# A minibinder against the HicB antitoxin

The surface covered here consists of exposed strands, the loops beside them and one face of a neighbouring helix. It belongs to a bacterial HicB family antitoxin from a type II toxin-antitoxin system. Every structure and binding effect described below is predicted by computation, not measured.

Target sequence: MKKVQVIIEKNDDGLWGRIPEYPSVFTYGKTMSEVESNAIIALQLYFEELPLEWNDIEIELLMDLEQFFKINDYINVTKLARRVGINTSLLRQYARGIKYPGVRQVAKIEAGLRDIGEELVKTQLLGRPVRI

Starting binder, 69 residues: QSREYNERMEKAAKLMTAFAKAIRNGDDNAEELLEEIMEVMDGDPHKEIVEKQLQELIDKKEARRAARQ

Predicted structure:
């Protein structure tokens, strides 16, 4: 299995990705899933005589915090900062690209996002309230 | 990078994605897409490498098609 990092940026029309390991390869999609699929297609096509481990390509989608909040524009930055335990003004500055977090701050934000994601995955919805 | 650079790179990414799909699907528009990619990449330090790589993919596609027929 080959792991390939794709750095994602959002523009007006969609998402595009650059691959640091193969800087001449660019990929596009309207969603992150589409970018991932198109990156795999491009890599398999451009590198047909790859080692056997390239038969199972795993894409790692990476983005800086400014791009993260541009892509996930439904996330309230201030509320996320409170949930994660990061200064709200500081996270807003990260979201605008005014300041850049260090490794420990990135890890803290990622851990908070992971916790939220695990909660969302386990959620089931009722169409109507239940009162007992 | 400037807003103009990002818009140009997004356009290149769209065209390269369309190119990869055209090659995989056997579509006949790969050379036209290559020309568009080269125009968008004018001035990019990777232009010549990308041109060579994409032309080689077209040539391989044509050779495989000829060999099977």
């Amino acid at each position: 299995m080959k792991k390939v990092q794709v750095i994602i940026e959002k523009n007006d029309d969609g998402l595009w990705g650059r691959i640091p390991e193969y800087p001449s390869v660019f990929t596009y999609g309207k969603t992150m899933s589409e970018v991932e699929s198109n990156a795999i297609i491009a890599l398999q096509l451009y590198f047909e005589e790859l080692p056997l481990e390239w038969n199972d390509i795993e894409i790692e989608l990476l983005m800086d915090l400014e791009q993260f909040f541009k892509i996930n524009d439904y996330i309230n930055v201030t509320k996320l900062a409170r949930r994660v335990g990061i200064n709200t003004s500081l996270l807003r500055q990260y979201a605008r690209g005014i300041k850049y977090p260090g490794v420990r701050q990135v890890a803290k934000i990622e851990a908070g996002l992971r916790d939220i994601g695990e909660e969302l995955v386990k959620t089931q919805l009722l169409g109507r309230p239940v009162r007992i | 990078q400037s807003r103009e650079y990002n818009e140009r790179m997004e356009k290149a990414a769209k065209l390269m994605t369309a190119f990869a799909k055209a090659i995989r699907n056997g579509d006949d528009n790969a050379e036209e897409l290559l020309e568009e990619i080269m125009e968008v990449m004018d001035g990019d330090p990777h232009k010549e490498i990308v041109e060579k790589q994409l032309q080689e993919l077209i040539d391989k596609k044509e050779a495989r098609r000829a060999a099977r027929q």

The binder's first helix crosses target W16, F26 and Y28 and continues to target N38, I41 and L45. Its third helix runs past target P23, S24, Y46 and E48. Each trial mutates the template, meaning the best design so far.

## The hydrophobic patch and its rim

Trial 1, M16L/A20V, leaves predicted binding essentially unchanged. In the binder's first helix, L16 rests on target F26 as methionine did. V20 packs against target I41, A42 and L45, which alanine only grazed. The added contact brings no net benefit in this pairing, and the template stays.

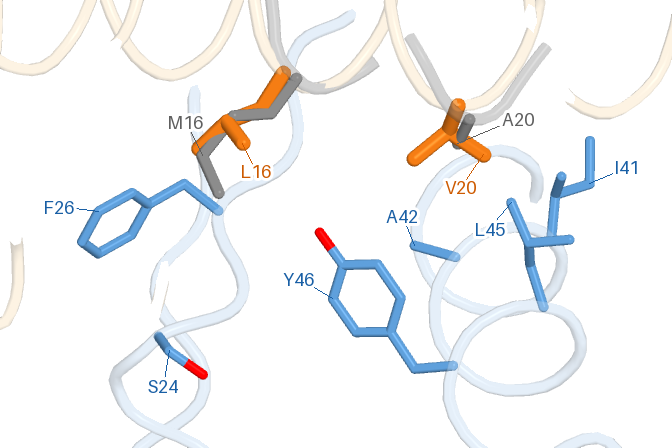
Binder mutations A20V and M16L near target F26, I41, A42 and L45, with old side chains gray, new ones orange and target residues blue. The close-ups each come from a single predicted structure, whose polar contacts are dashed; the text counts only contacts that most of the models share.

In trial 2, K21R/L57Y is predicted to destabilize the complex severely. Binder K21 hydrogen-bonds to target N38, and binder L57, in the third helix, lies on target L45 and Y46. Both replacements are bulkier and might crowd these sites, but the variant cannot be placed reliably, so the cause is uncertain. Neither is kept.

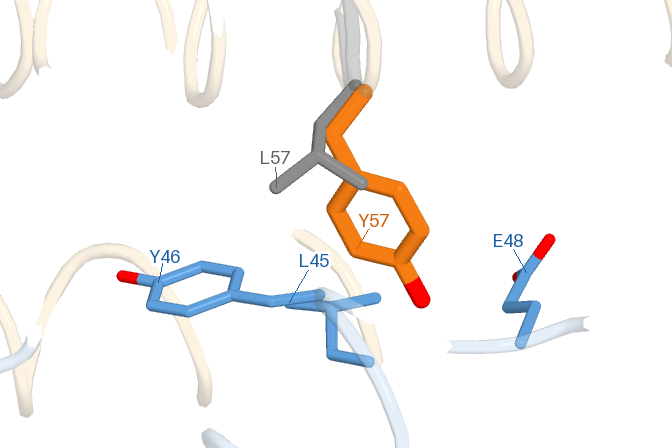
Binder L57Y, overlaid on the template's pose, beside target L45, Y46 and E48.

## The acidic loop and adjoining strands

Trial 3 introduces E10D/H46D, and the modelled interface deteriorates. Binder E10 packs on target N11, W16 and Y28 and hydrogen-bonds to target N11 and the G14 backbone, although it lies near the like charge of target D13. Aspartate retains that charge, while binder D46 puts another acid where histidine touched target P23. With no dependable pose, either could be responsible, and both are dropped.

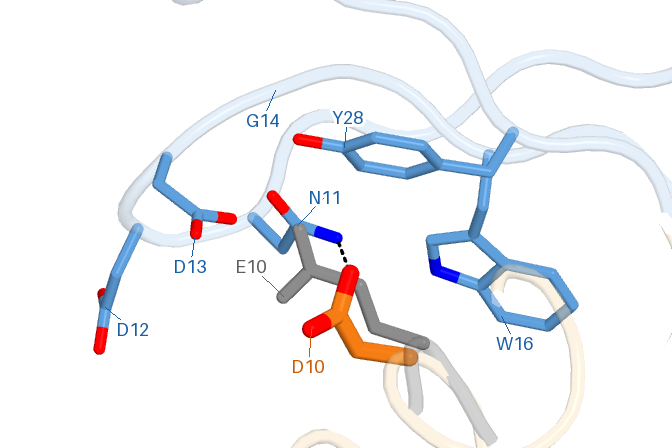
Binder E10D among target N11, D13, G14, W16 and Y28.

K14E, alone in trial 4, is predicted to be highly damaging. Binder K14 lies against target Y28 and forms a salt bridge with target D13. The variant's placement is unresolved, but reversing the charge plausibly turns that attraction into repulsion. Lysine stays.

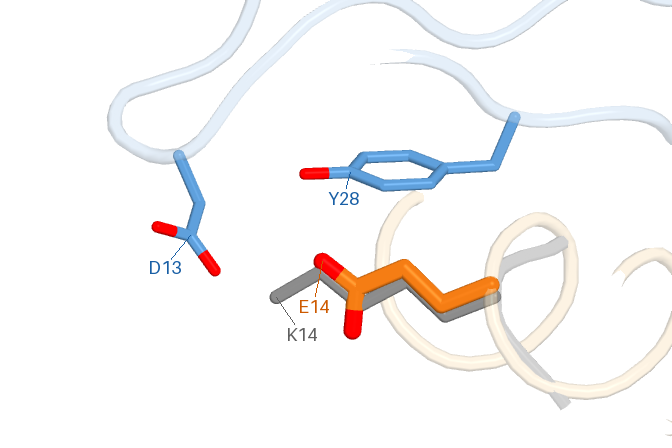
Binder K14E, superimposed on the template's pose, with target D13 and Y28.

The A13V/I49F variant of trial 5 is predicted to bind far more weakly. Binder A13 sits against target F26 and T27, where a branched side chain may not fit. Binder I49, in the third helix, only brushes target S24, and phenylalanine adds bulk there too. No trustworthy arrangement emerges to distinguish these possibilities, and the pair is discarded.

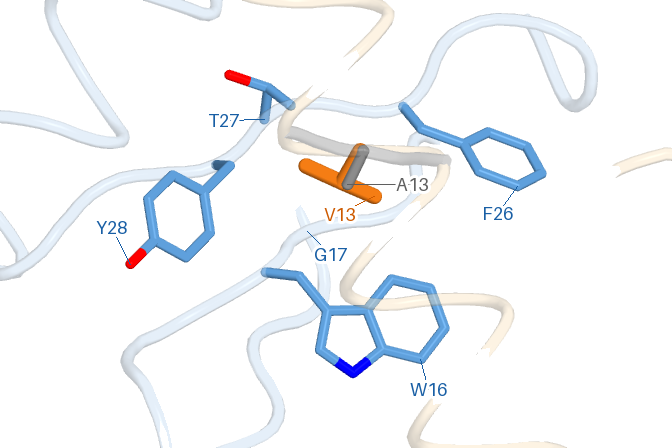
Binder A13V, laid over the template's pose, facing target W16, F26, T27 and Y28.

## Along the binder's first helix

For trial 6, M16L/R24K, predicted binding is sharply reduced. In the template, binder M16 contacts target F26 and binder R24 contacts target I41. Both substitutions are conservative, and M16L was tolerated alongside A20V. The old contacts do not explain the loss, and the new ones cannot be established, so the template stands.

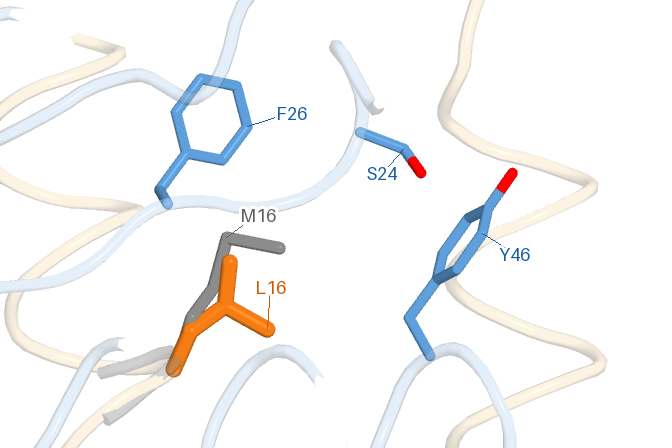
Binder M16L near target S24, F26 and Y46.

Trial 7 combines N6T/E10L/R24E and is predicted to destabilize the complex. Binder N6 makes a backbone hydrogen bond with target N11. Leucine cannot reproduce the side-chain hydrogen bonding of binder E10, and R24E reverses a charge beside target I41. The binder's position becomes uncertain, no single mutation can be blamed, and none is retained.

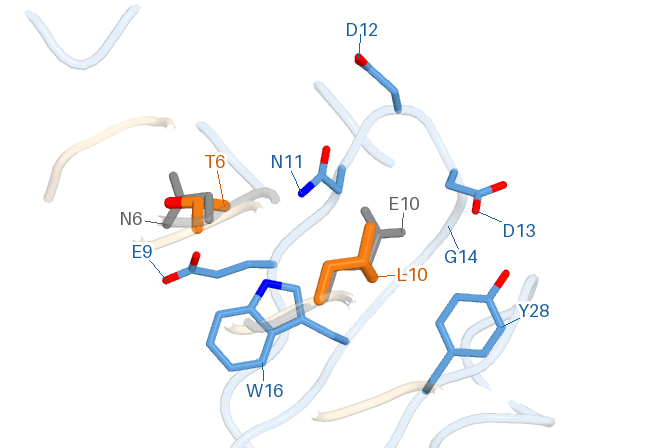
Binder E10L and N6T beside target E9, N11, D13, W16 and Y28.

With M16Y in trial 8, the modelled interface improves greatly. Binder M16 touched target F26, whereas Y16 packs on both V25 and F26 and hydrogen-bonds to the backbone of target S24. Tyrosine probably suits this spot because its ring covers nonpolar surface while its hydroxyl can reach a polar backbone group.

Nearby contacts shift as well. Binder M41, in the second helix, now meets target F26, while binder A13 leaves target F26 and T27 and binder K14 stops packing on target D13. This variant becomes the template.

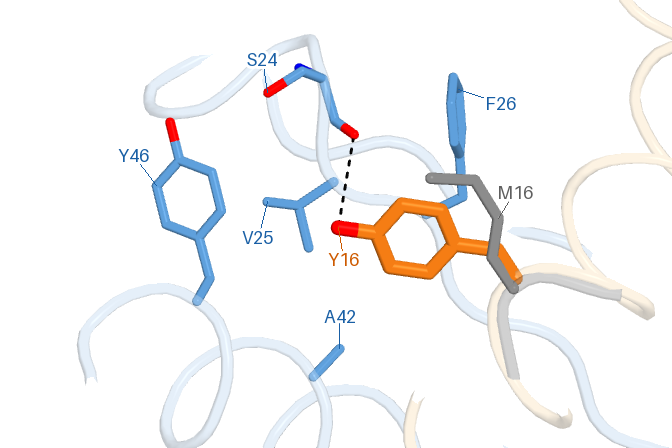
Binder M16Y with target S24, V25, F26, A42 and Y46.

Trial 9, K11R/A20V, is predicted to be advantageous. Binder position 11 has no persistent target contact with either side chain. Binder V20 turns a glancing approach into packing on target I41 and A42, although binder K21 loses its hydrogen bond to target N38. Filling this hydrophobic patch is a reasonable explanation, but valine is not tested alone and gave no net gain in trial 1. Both mutations carry forward.

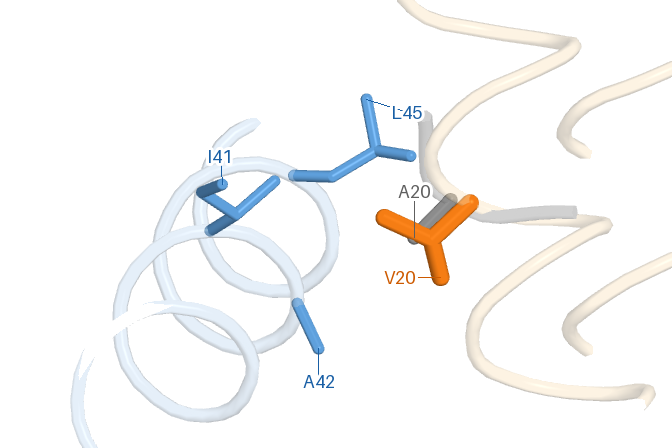
Binder A20V against target I41, A42 and L45.

In trial 10, N6S is predicted to stabilize the complex. In the current template, binder N6 has a backbone hydrogen bond with target N11 and a hydrogen bond to target W16. S6 hydrogen-bonds to target E9, N11 and W16, with backbone bonds involving N11 and W16. Its short, hydroxyl-bearing side chain seems to fit this polar network more closely, and it joins the template.

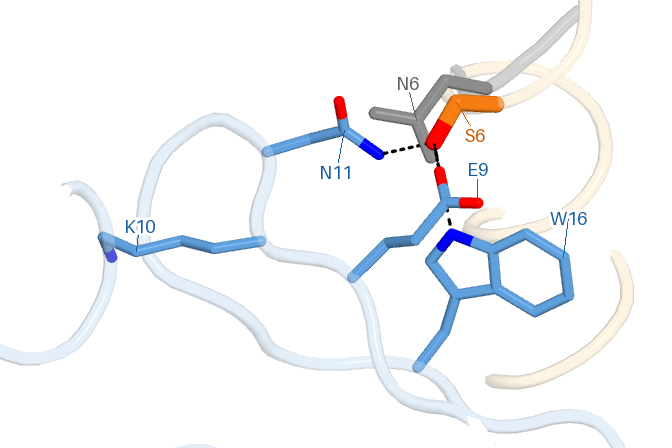
Binder N6S next to target E9, K10, N11 and W16.

## The aromatic strands and flanking contacts

Predicted binding is greatly reduced by A13K/Q53E in trial 11. Binder A13 now packs on target W16, and lysine may be too large for that space, as valine may have been earlier. Binder Q53, in the third helix, hydrogen-bonds to target S24 and Y46 and packs on Y46. Glutamate removes its amide donor and adds charge. These remain guesses without a credible pose, and the pair is set aside.

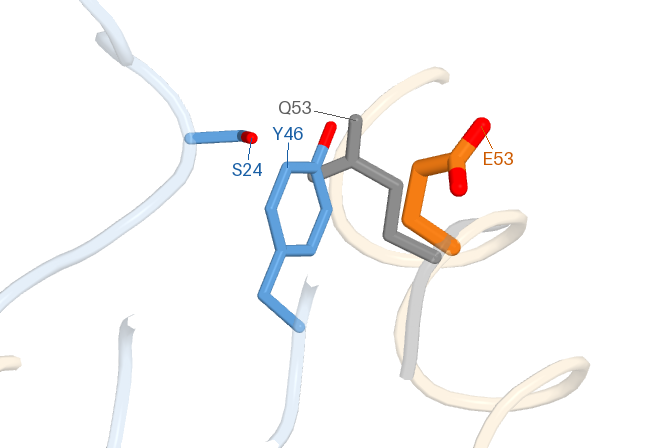
Binder Q53E, mapped onto the template's pose, with target S24 and Y46.

Trial 12 brings M9N/T17W/V20R, which is predicted to be severely damaging. Binder M9 covers target W16 and F26, T17 hydrogen-bonds to the target Y28 backbone and touches target N38, and V20 fills the hydrophobic patch. The mutations respectively add polarity, replace a small hydroxyl side chain with a large ring, and push charge toward nonpolar surface. Any could contribute, since no clear binding mode remains. All are rejected.

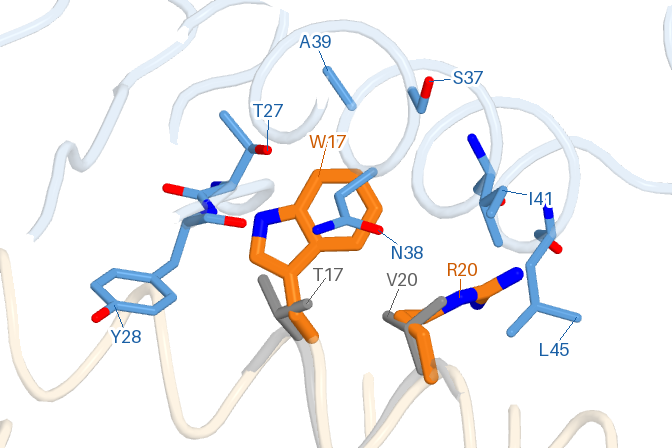
Binder T17W and V20R, overlaid on the template's pose, near target Y28, N38, I41 and L45.

The E10N/H46L/L57A variant in trial 13 is predicted to bind more tightly. Binder N10 preserves the packing on target N11, W16 and Y28 without carrying a charge near the acidic loop. Binder L46 only skims target P23 and F26, where histidine packed on P23, and binder A57 still touches target L45.

Elsewhere, binder K21 regains its hydrogen bond to target N38, and binder E7 no longer lies close to target D12. Against this, binder K14 approaches the like charge of target K30, S6 loses its backbone bond with target N11, and I49 leaves target S24. Reduced repulsion between acids may help, but the credit belongs to the set, which enters the template together.

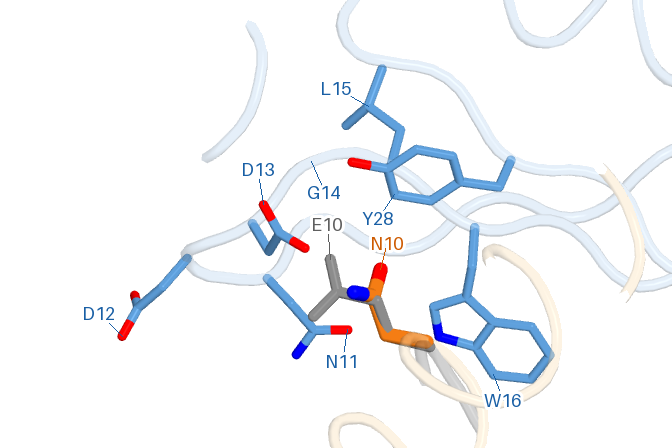
Binder E10N surrounded by target N11, D12, D13, W16 and Y28.

Trial 14 makes the single mutation M9F, and the modelled interface deteriorates. Binder F9 keeps methionine's contacts with target W16 and F26 and adds target R18, while binder N10 gains a hydrogen bond to target N11. However, binder S6 loses its hydrogen bonds to target N11 and W16, now packing on W16 instead. The rigid ring apparently gains contact at the expense of a neighbouring polar network, so methionine remains.

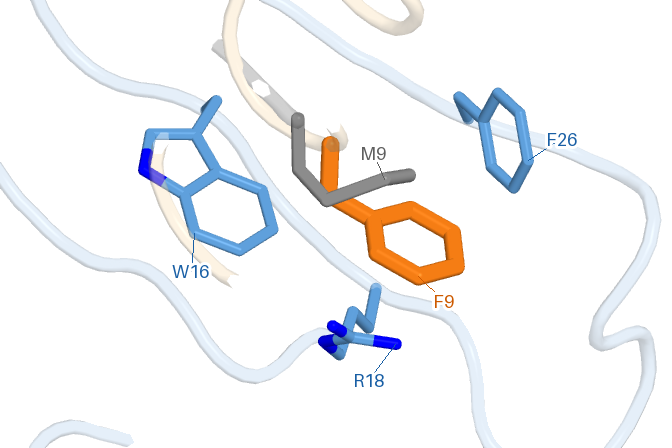
Binder M9F against target W16, R18 and F26.

## The target helix and its acidic end

R24L, in trial 15, is predicted to be tolerated, with no clear gain. Binder L24 packs on target I41 as arginine did, suggesting that a positive charge is not essential here. The bond from binder K21 to target N38 and the salt bridge from binder K60 to target E48 disappear at little apparent cost. The template keeps R24.

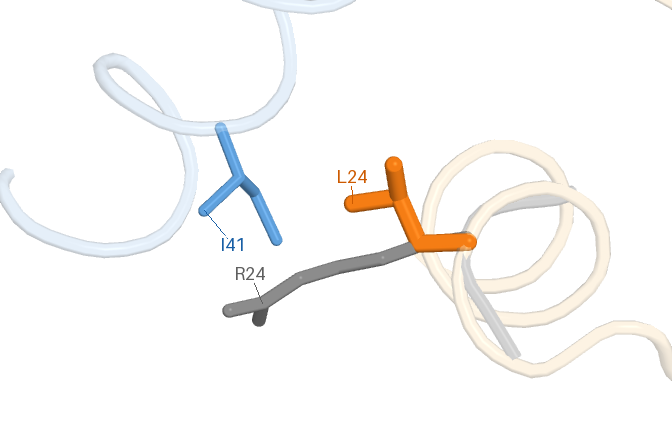
Binder R24L beside target I41.

After A57L/K60R in trial 16, predicted binding is about unchanged. Binder L57 contacts target L45, as alanine did. Binder K60 packed on and paired with target E48, while R60 forms salt bridges with both E48 and E49 and packs on E49. Binder R64 also pairs with target E49, and binder I49 returns to target S24. The extra bridges may add little because water competes for such charges, and the template is retained.

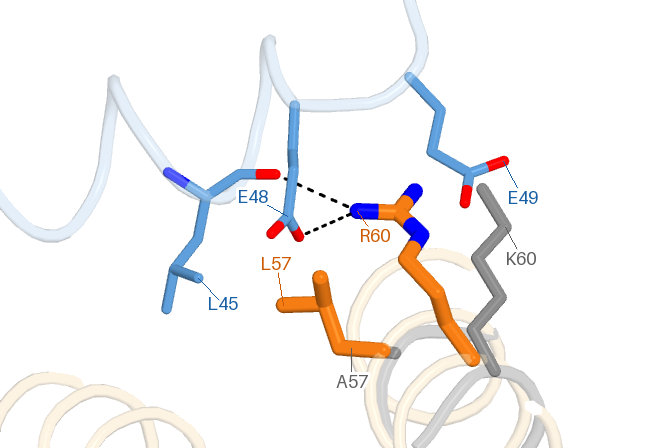
Binder K60R and A57L with target L45, E48 and E49.

## What this surface asks of a binder

The best design is the template from trial 13, carrying N6S/E10N/K11R/M16Y/A20V/H46L/L57A. It is predicted to bind far more tightly than the starting binder, and its interface is modelled with confidence.

Final sequence: QSREYSERMNRAAKLYTAFVKAIRNGDDNAEELLEEIMEVMDGDPLKEIVEKQLQEAIDKKEARRAARQ

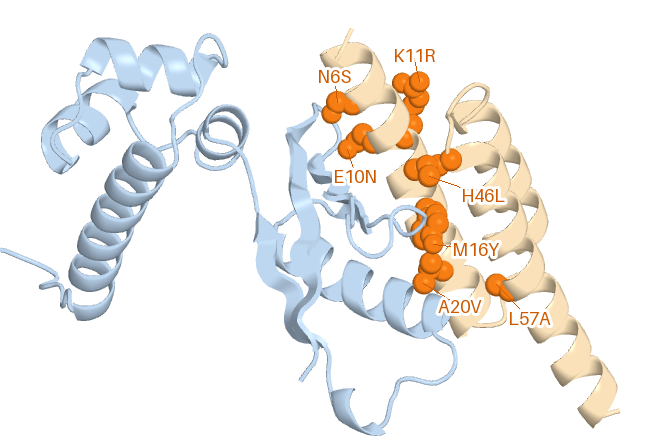
The final complex, with the target pale blue, the binder pale orange and side chains that differ from the start shown as orange spheres.

The predictions favor a binder anchored through its first helix. Single mutations give the clearest support: tyrosine at binder position 16 to span target S24 to F26, serine at 6 for target E9, N11 and W16, flexible methionine over phenylalanine at 9, and lysine over glutamate at 14, opposite target D13.

Combined mutations point less firmly to a neutral amide at binder position 10, small side chains at 13 and 17, and valine at 20 for target I41, A42 and L45. In the third helix, the favored design keeps Q53 against target S24 and Y46 and basic residues near target E48. Binder position 57 accommodates alanine or leucine, and position 24 arginine or leucine.

The predictions argue against acids facing target D13 and, more tentatively, against bulk or charge at binder positions 13, 17 and 20. They also discourage extra packing that disrupts the hydrogen bonds of binder S6.